Substitutions in a minibinder against a Bacillus WYL domain-containing protein

The target was a WYL domain-containing protein from Bacillus.

Target sequence: MKSLLNRSLNEKSVLDMIYMKNDGTVSKRAIIVHQLKQQYVRAFCFSSRQTKTFRIGNIRCSSFLL

Starting binder: SEEEEFDRFLDRLLELVELAVERLGIKSFNMEAIEIESKDGRKILAEFEDDEDDNDYFFIMDRNGNIEAFRVNRKDPRYDEIKERILELVR

Backbone model:
Amino acid sequence: MKSLLNRSLNEKSVLDMIYMKNDGTVSKRAIIVHQLKQQYVRAFCFSSRQTKTFRIGNIRCSSFLL
Amino acid sequence: SEEEEFDRFLDRLLELVELAVERLGIKSFNMEAIEIESKDGRKILAEFEDDEDDNDYFFIMDRNGNIEAFRVNRKDPRYDEIKERILELVR
């Protein structure tokens, strides 16, 4: 997981992320990573047009968009 | 710089969350934080959920690193009203 986040950070590439909440619901987020912290990632989220911080442990899956 | 100071404040907020998780013995939680440009400068609104109770926790950090914390019971019939009032603090 962190290797894909690092790649988004270094390449400024859009990452398609699946984020899971505690109730088991999931959401798909297109992000560009701005900072990678030990347990958190600070990223621009395209759907909300806001910079957000996500807990890495809640990320289920990710893949690059073109 | 302003961005470096803000980053230090974000780090402090995240450390407080992790410390609280450890001290309370929380095993599963979700946290999502949003950076908002408000009239009083950039703020962070963080929502924290755990599996142990029916409460949502909100943290608002201002541009100077001051943190306010709020607890809202999800079963409270006024939940949506209370949450909206908290959100107004960052607008």
């Amino acid at each position: 997981m962190k290797s894909l986040l690092n790649r988004s950070l270094n390449e400024k590439s859009v990452l398609d992320m699946i984020y899971m909440k505690n109730d088991g619901t999931v959401s798909k987020r297109a992000i560009i990573v701005h900072q990678l912290k030990q347990q958190y990632v600070r990223a621009f989220c395209f759907s909300s047009r806001q910079t957000k911080t996500f807990r890495i442990g809640n990320i289920r899956c990710s893949s690059f968009l073109l | 710089s302003e961005e470096e100071e803000f980053d230090r404040f974000l780090d402090r907020l995240l450390e407080l969350v992790e410390l609280a998780v450890e001290r309370l013995g929380i095993k599963s939680f979700n946290m999502e934080a949003i950076e908002i440009e408000s009239k009083d400068g950039r703020k962070i609104l963080a929502e924290f959920e755990d599996d142990e109770d029916d409460n949502d926790y909100f943290f608002i950090m201002d541009r100077n690193g001051n943190i306010e914390a709020f607890r809202v019971n999800r079963k409270d019939p006024r939940y949506d009203e209370i949450k909206e009032r908290i959100l107004e603090l960052v607008r």

All structures and binding outcomes here were predicted by computation, and none came from an assay.

1. The first candidate combined D7N in the binder's first helix with F29W and N30W in its first strand. D7 had hydrogen-bonded to target Q35 and salt-bridged K37, F29 had made backbone hydrogen bonds to target R55 and N58, and N30 had hydrogen-bonded to target M20 and N58. The set was predicted to be tolerated, without gain, so the starting design remained the running best. N7 hydrogen-bonded to target K37, W29 kept the backbone bonds, and W30 lay against target Y19, K21 and N58. Added packing may have balanced the lost polar contacts.

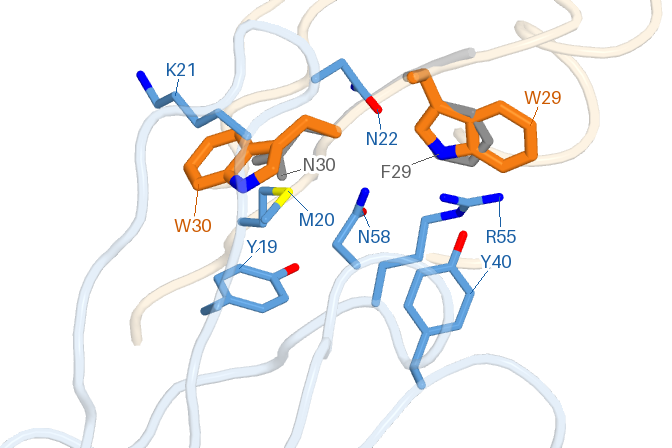
N30W and F29W near target Y19, K21, R55 and N58, with old side chains gray, new ones orange and target residues blue. In every panel, a dashed line is a polar contact in that particular model; only those that persist from model to model count as bonds in the text.

2. D7N and N30W were next joined by L10N, replacing a helix leucine that rested against target K37 and R42. This was predicted to bind much worse. No reliable binding arrangement emerged, so loss of the leucine's packing was only a possible cause.

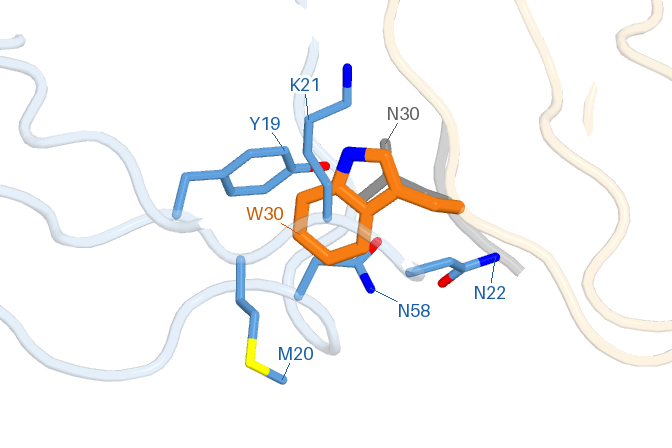
N30W beside target Y19, M20, K21 and N58.

3. N30H came with D11E and V17I in the helix, where D11 had salt-bridged target K37 and V17 had grazed Y40. The trio was predicted to be severely damaging. The binder could not be placed with confidence, although both helix substitutions were conservative.

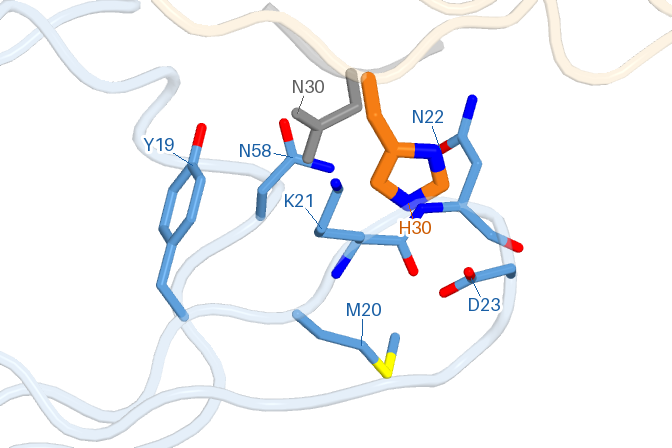
N30H near target M20, K21 and N58.

4. L10N and F29W changed residues lying against target K37 and R42, and target R55, respectively. The pair was predicted to impair binding greatly, leaving no well-defined complex. Since W29 had been tolerated in candidate 1, L10N seemed the likelier cause in this background.

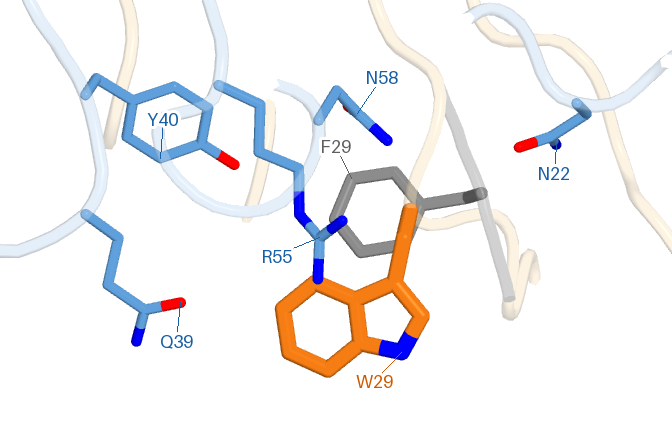
F29W with target Y40, R55 and N58.

5. D7N, L10F and D11F altered three helix residues that had all contacted target K37. The candidate was predicted to bind far worse. Its placement was uncertain, but removing both acids beside the lysine while adding two rings may have spoiled charge pairing and fit.

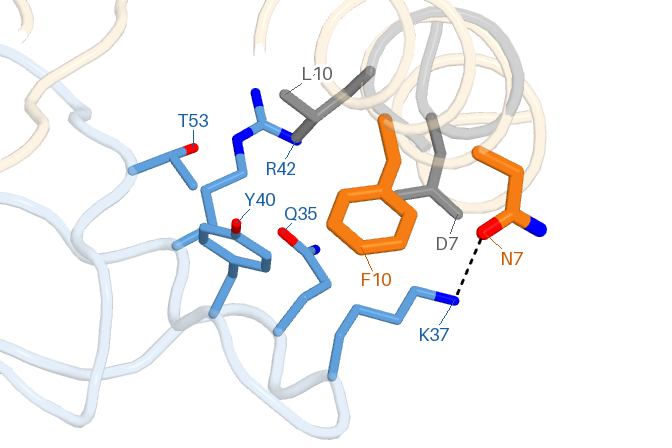
L10F and D7N facing target Q35, K37 and R42.

6. D7N was combined with E18R and E35R. Helix residue E18 had hydrogen-bonded to target Y40, and strand residue E35 had salt-bridged target R42. The set was predicted to be very damaging. No dependable complex resulted; an arginine at 35 would plausibly repel target R42.

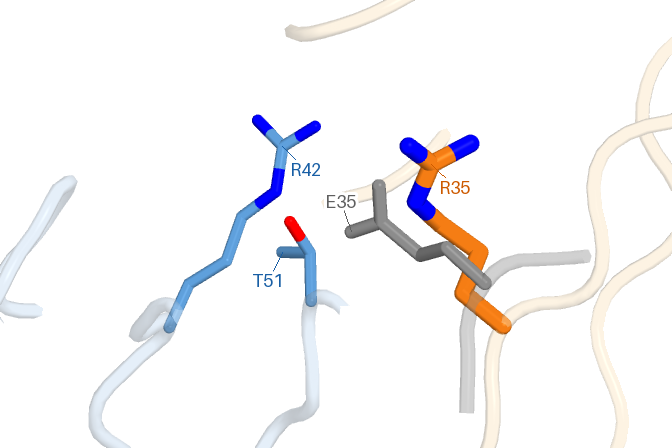
E35R next to target R42 and T51.

7. F29W and N30W, at the strand positions by target R55 and N58, returned with F9L, at a helix position without lasting target contact. This was predicted to bind far better and became the running best. W30 again lay against target Y19, K21 and N58, and W29 kept its predecessor's contacts. Binder S28 gained a hydrogen bond to target N22, while binder E49 exchanged its bond to N22 for contact with target K21. Candidate 1 had both tryptophans too, so the difference lay in adding L9, keeping D7, or both. L9 may have changed how the helix settled within the binder.

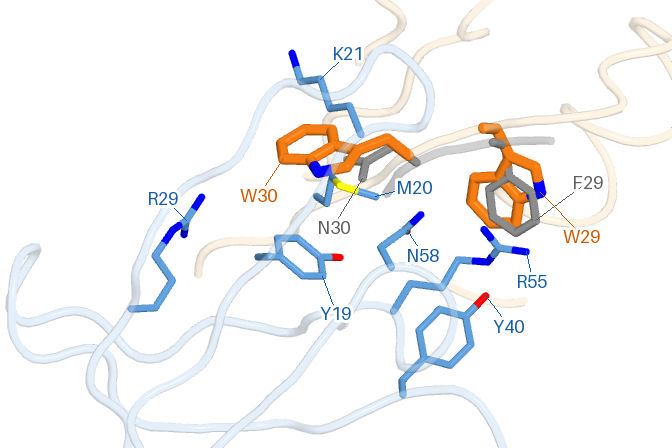
N30W and F29W alongside target Y19, K21, R55 and N58.

8. On this new background came D7T, E18R and I36V. D7 had engaged target Q35 and K37, E18 had held target Y40, and strand residue I36 had brushed target Q50. The result was predicted to bind much worse, with no trustworthy placement. E18R, shared with candidate 6, was a suspect.

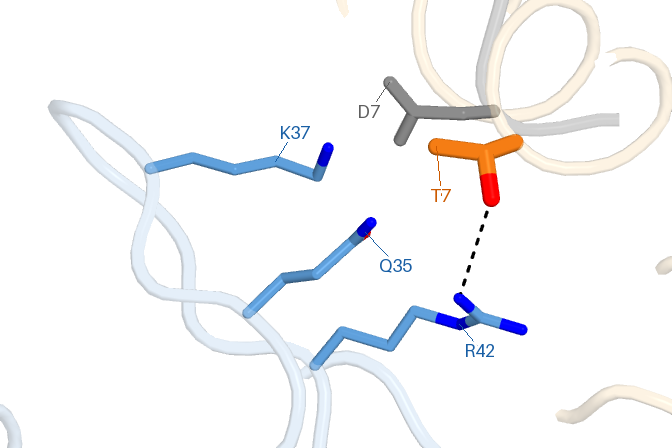
D7T near target Q35, K37 and R42.

9. L14Y replaced a helix leucine nestled against target K37, Y40 and T53, and E32I removed a strand glutamate that salt-bridged target R29 and K52. Together they were predicted to impair binding severely. The geometry was unresolved, and either crowding at 14 or lost charge pairing at 32 could have been responsible.

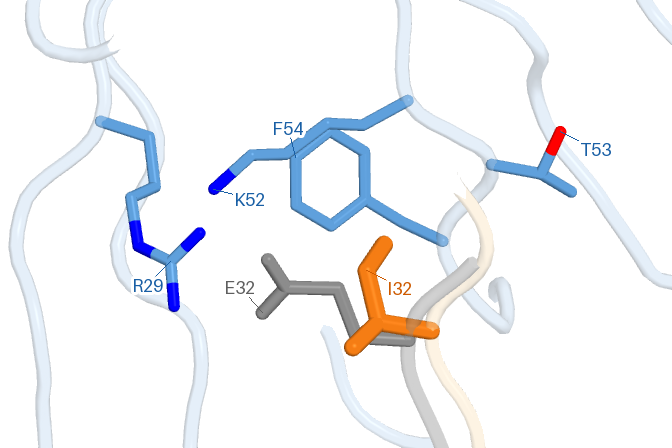
E32I among target R29, K52 and F54.

10. L10I and D11N changed helix contacts with target K37, while A33Q enlarged a strand residue whose backbone paired with target T53. This was predicted to be highly damaging, and no clear binding mode appeared. Glutamine may have been too large there, or the salt bridge from D11 may have been missed.

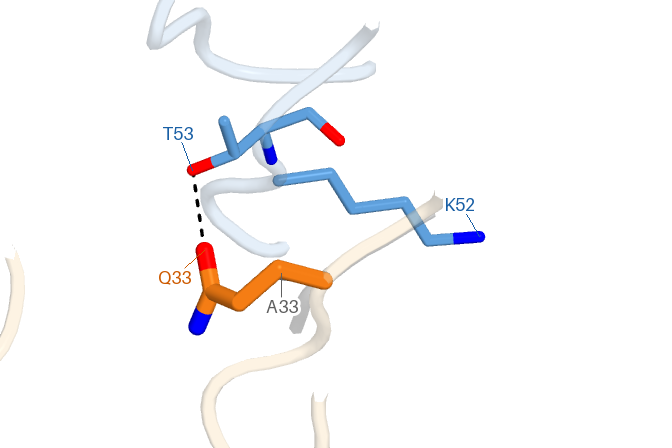
A33Q beside target K52 and T53.

11. D7T, facing target Q35 and K37, was paired with S28Q, at a loop serine hydrogen-bonded to target N22. The pair was predicted to bind worse. T7 only skimmed target Q35, K37 and R42, and Q28 hardly reached target N22. Binder E49 regained its bond to N22, but binder D51 lost contact with it. The lost polar bonds at 7 and 28 probably explained the decline.

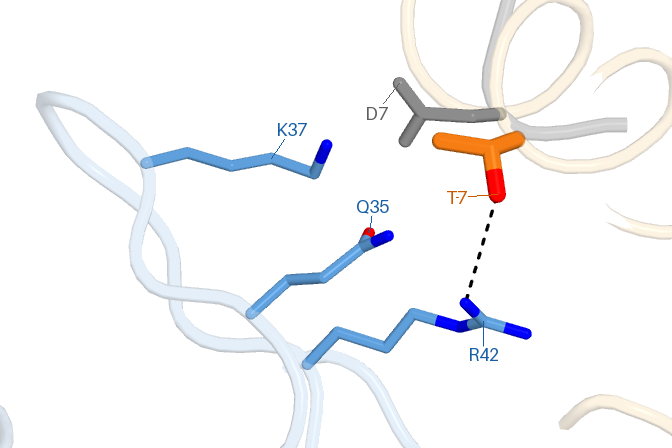
D7T with target Q35, K37 and R42.

12. E3I, S28L and E49F put hydrophobic residues in the helix, loop and second strand. E3 had salt-bridged target R42, S28 had bonded to target N22, and E49 had salt-bridged target K21. The candidate was predicted to bind far worse. It had no settled position, perhaps because none of the new side chains could replace those polar interactions.

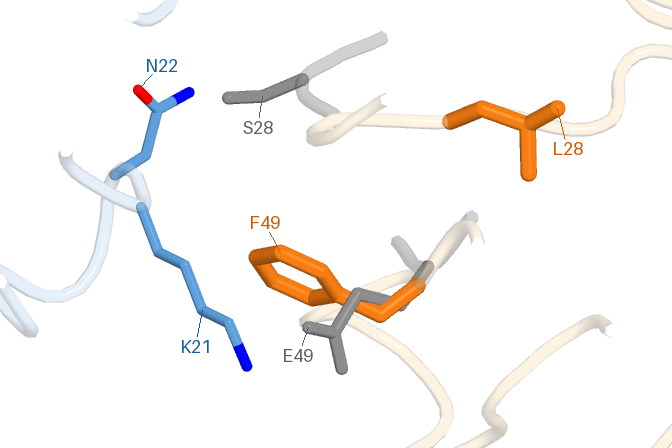
E49F and S28L near target K21 and N22.

13. D7N and L10N revisited the helix residues contacting target Q35, K37 and R42. They were predicted to improve binding, giving a new running best. N7 rested against target Q35 and hydrogen-bonded to K37. N10 hydrogen-bonded to target K37 and T53 while staying against R42. These bonds plausibly suited the polar patch, but only in context: candidate 2 had carried both substitutions and lacked only L9 and W29.

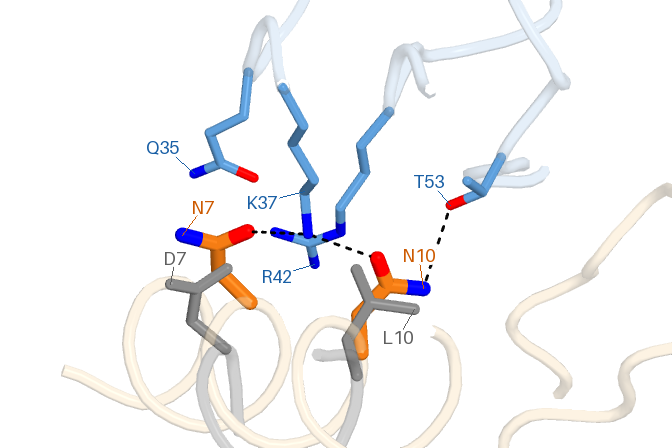
L10N and D7N facing target Q35, K37, R42 and T53.

14. F6V, A33N and E35W followed. Helix residue F6 had lightly touched target R42, A33 and E35 had paired backbones with target T53 and T51, and E35 had also salt-bridged target R42. The set was predicted to be severely damaging. No convincing complex formed, possibly because larger side chains disturbed the strand pairing and the salt bridge was gone.

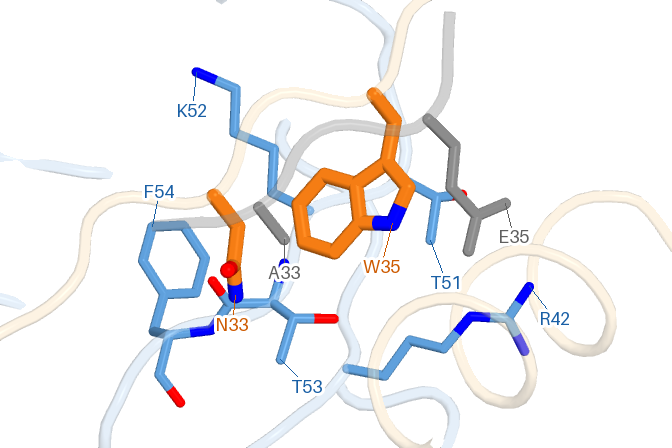
A33N and E35W along target R42, T51 and T53.

15. N7V, L14F and E32L changed residues contacting target Q35 and K37, Y40 and T53, and R29 and K52, respectively. This was predicted to impair binding greatly, and the binder's position was indeterminate. As in candidate 9, an aromatic at 14 accompanied loss of the acid at 32, so their effects could not be separated.

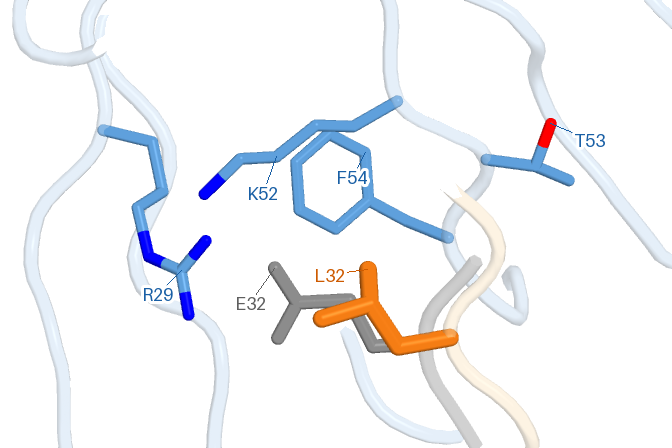
E32L near target R29, K52 and F54.

16. N10D, L14I and E18R all fell in the helix. N10 had bonded to target K37 and T53, while L14 and E18 had both touched target Y40. The candidate was predicted to bind much worse. There were no reliable contacts to explain this, though the recurring E18R again looked suspect.

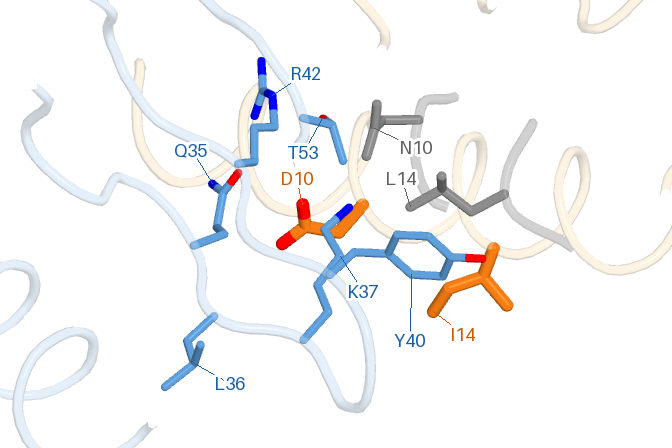
N10D and L14I beside target K37, Y40, R42 and T53.

17. I34V shortened a strand residue lying against target Q50 and K52. It came with R23K in the helix and F48I in the second strand, neither at a position in steady target contact. The combination was predicted to be advantageous and became the running best. V34 kept the same partners, K23 and I48 made no lasting target contact, and binder S28 lost its bond to target N22. The contacts did not explain the gain.

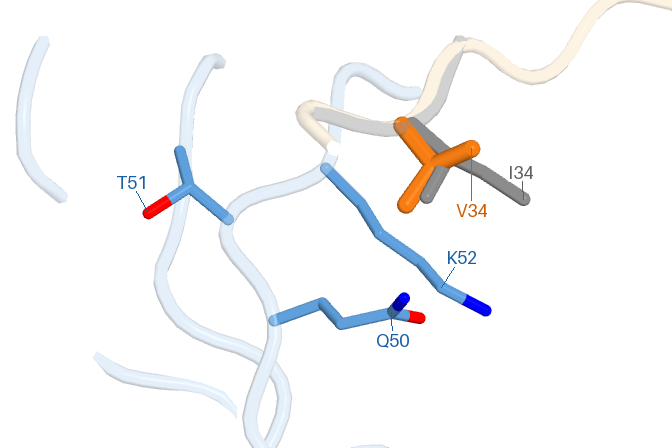
I34V next to target Q50 and K52.

18. E3R and E32F replaced acids paired with target R42 and with target R29 and K52, while W29F restored the original ring beside target R55. This was predicted to bind far worse. No placement was dependable; losing two acids and adding a positive charge likely clashed with this basic surface.

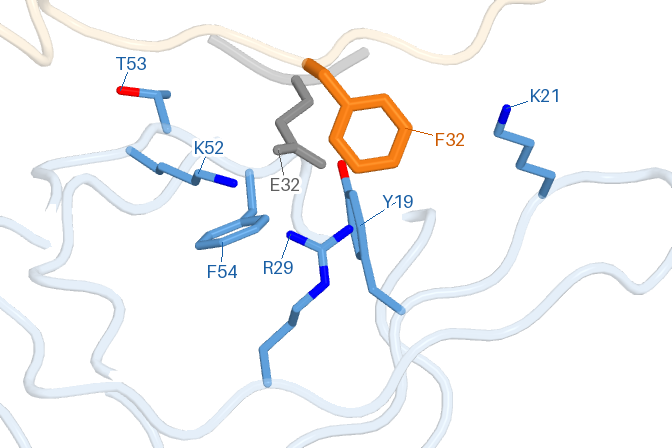
E32F among target R29, K52 and F54.

19. E18L removed the glutamate bonded to target Y40, and R42Y replaced the binder's own R42, a second-strand arginine close to the like-charged target R42. The pair was predicted to be very damaging, with no well-defined complex. Losing the bond to Y40 may have outweighed any relief of repulsion, although the new tyrosine could also have been harmful.

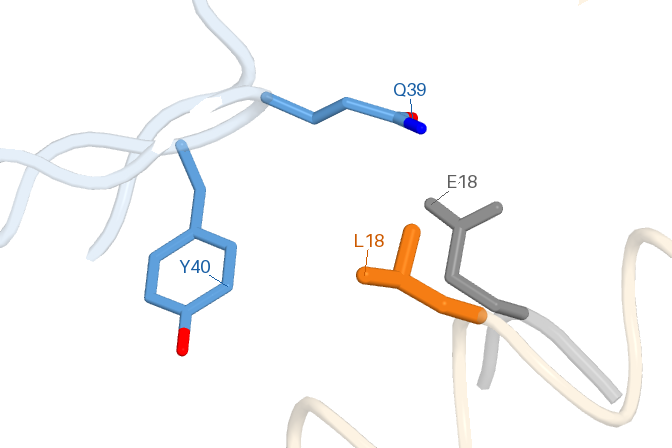
E18L beside target Q39 and Y40.

The overall best was candidate 17, predicted to bind far better than the start, with a confidently modelled interface. It carried D7N, F9L, L10N, R23K, F29W, N30W, I34V and F48I.

Final binder: SEEEEFNRLNDRLLELVELAVEKLGIKSWWMEAVEIESKDGRKILAEIEDDEDDNDYFFIMDRNGNIEAFRVNRKDPRYDEIKERILELVR

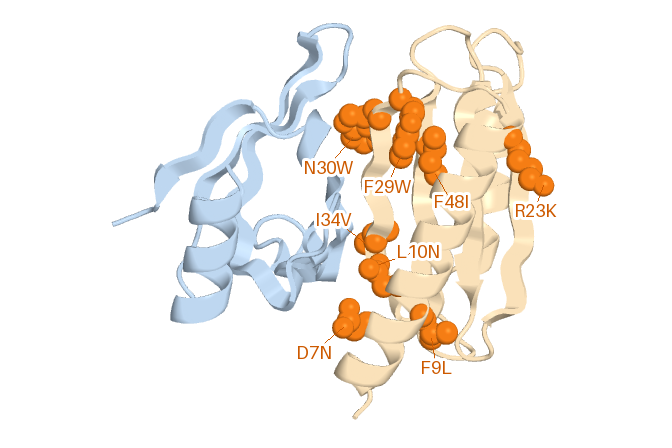
The final complex, with the target pale blue, the binder pale orange and side chains that differ from the start as orange spheres.

The predictions favored a binder whose first strand, positions 29 to 35, made backbone hydrogen bonds to the target, including pairing with target T51 and T53. Its preferred side chains were large aromatics at 29 and 30, against target R55 and against Y19, K21 and N58, a small residue at 33 and a modest aliphatic at 34. Binder acids at 3, 11, 32, 35 and 49 matched target R42, K37, R29, K52 and K21. On the helix, L14 and E18 held target Y40, helped by M31 from the strand, and asparagines at 7 and 10 suited target K37 once L9, W29 and W30 were present.

The predictions disfavored candidates that turned interface acids hydrophobic or positive, enlarged position 33, or replaced L14. Those substitutions always came with others, so each warning remained an inference from combinations.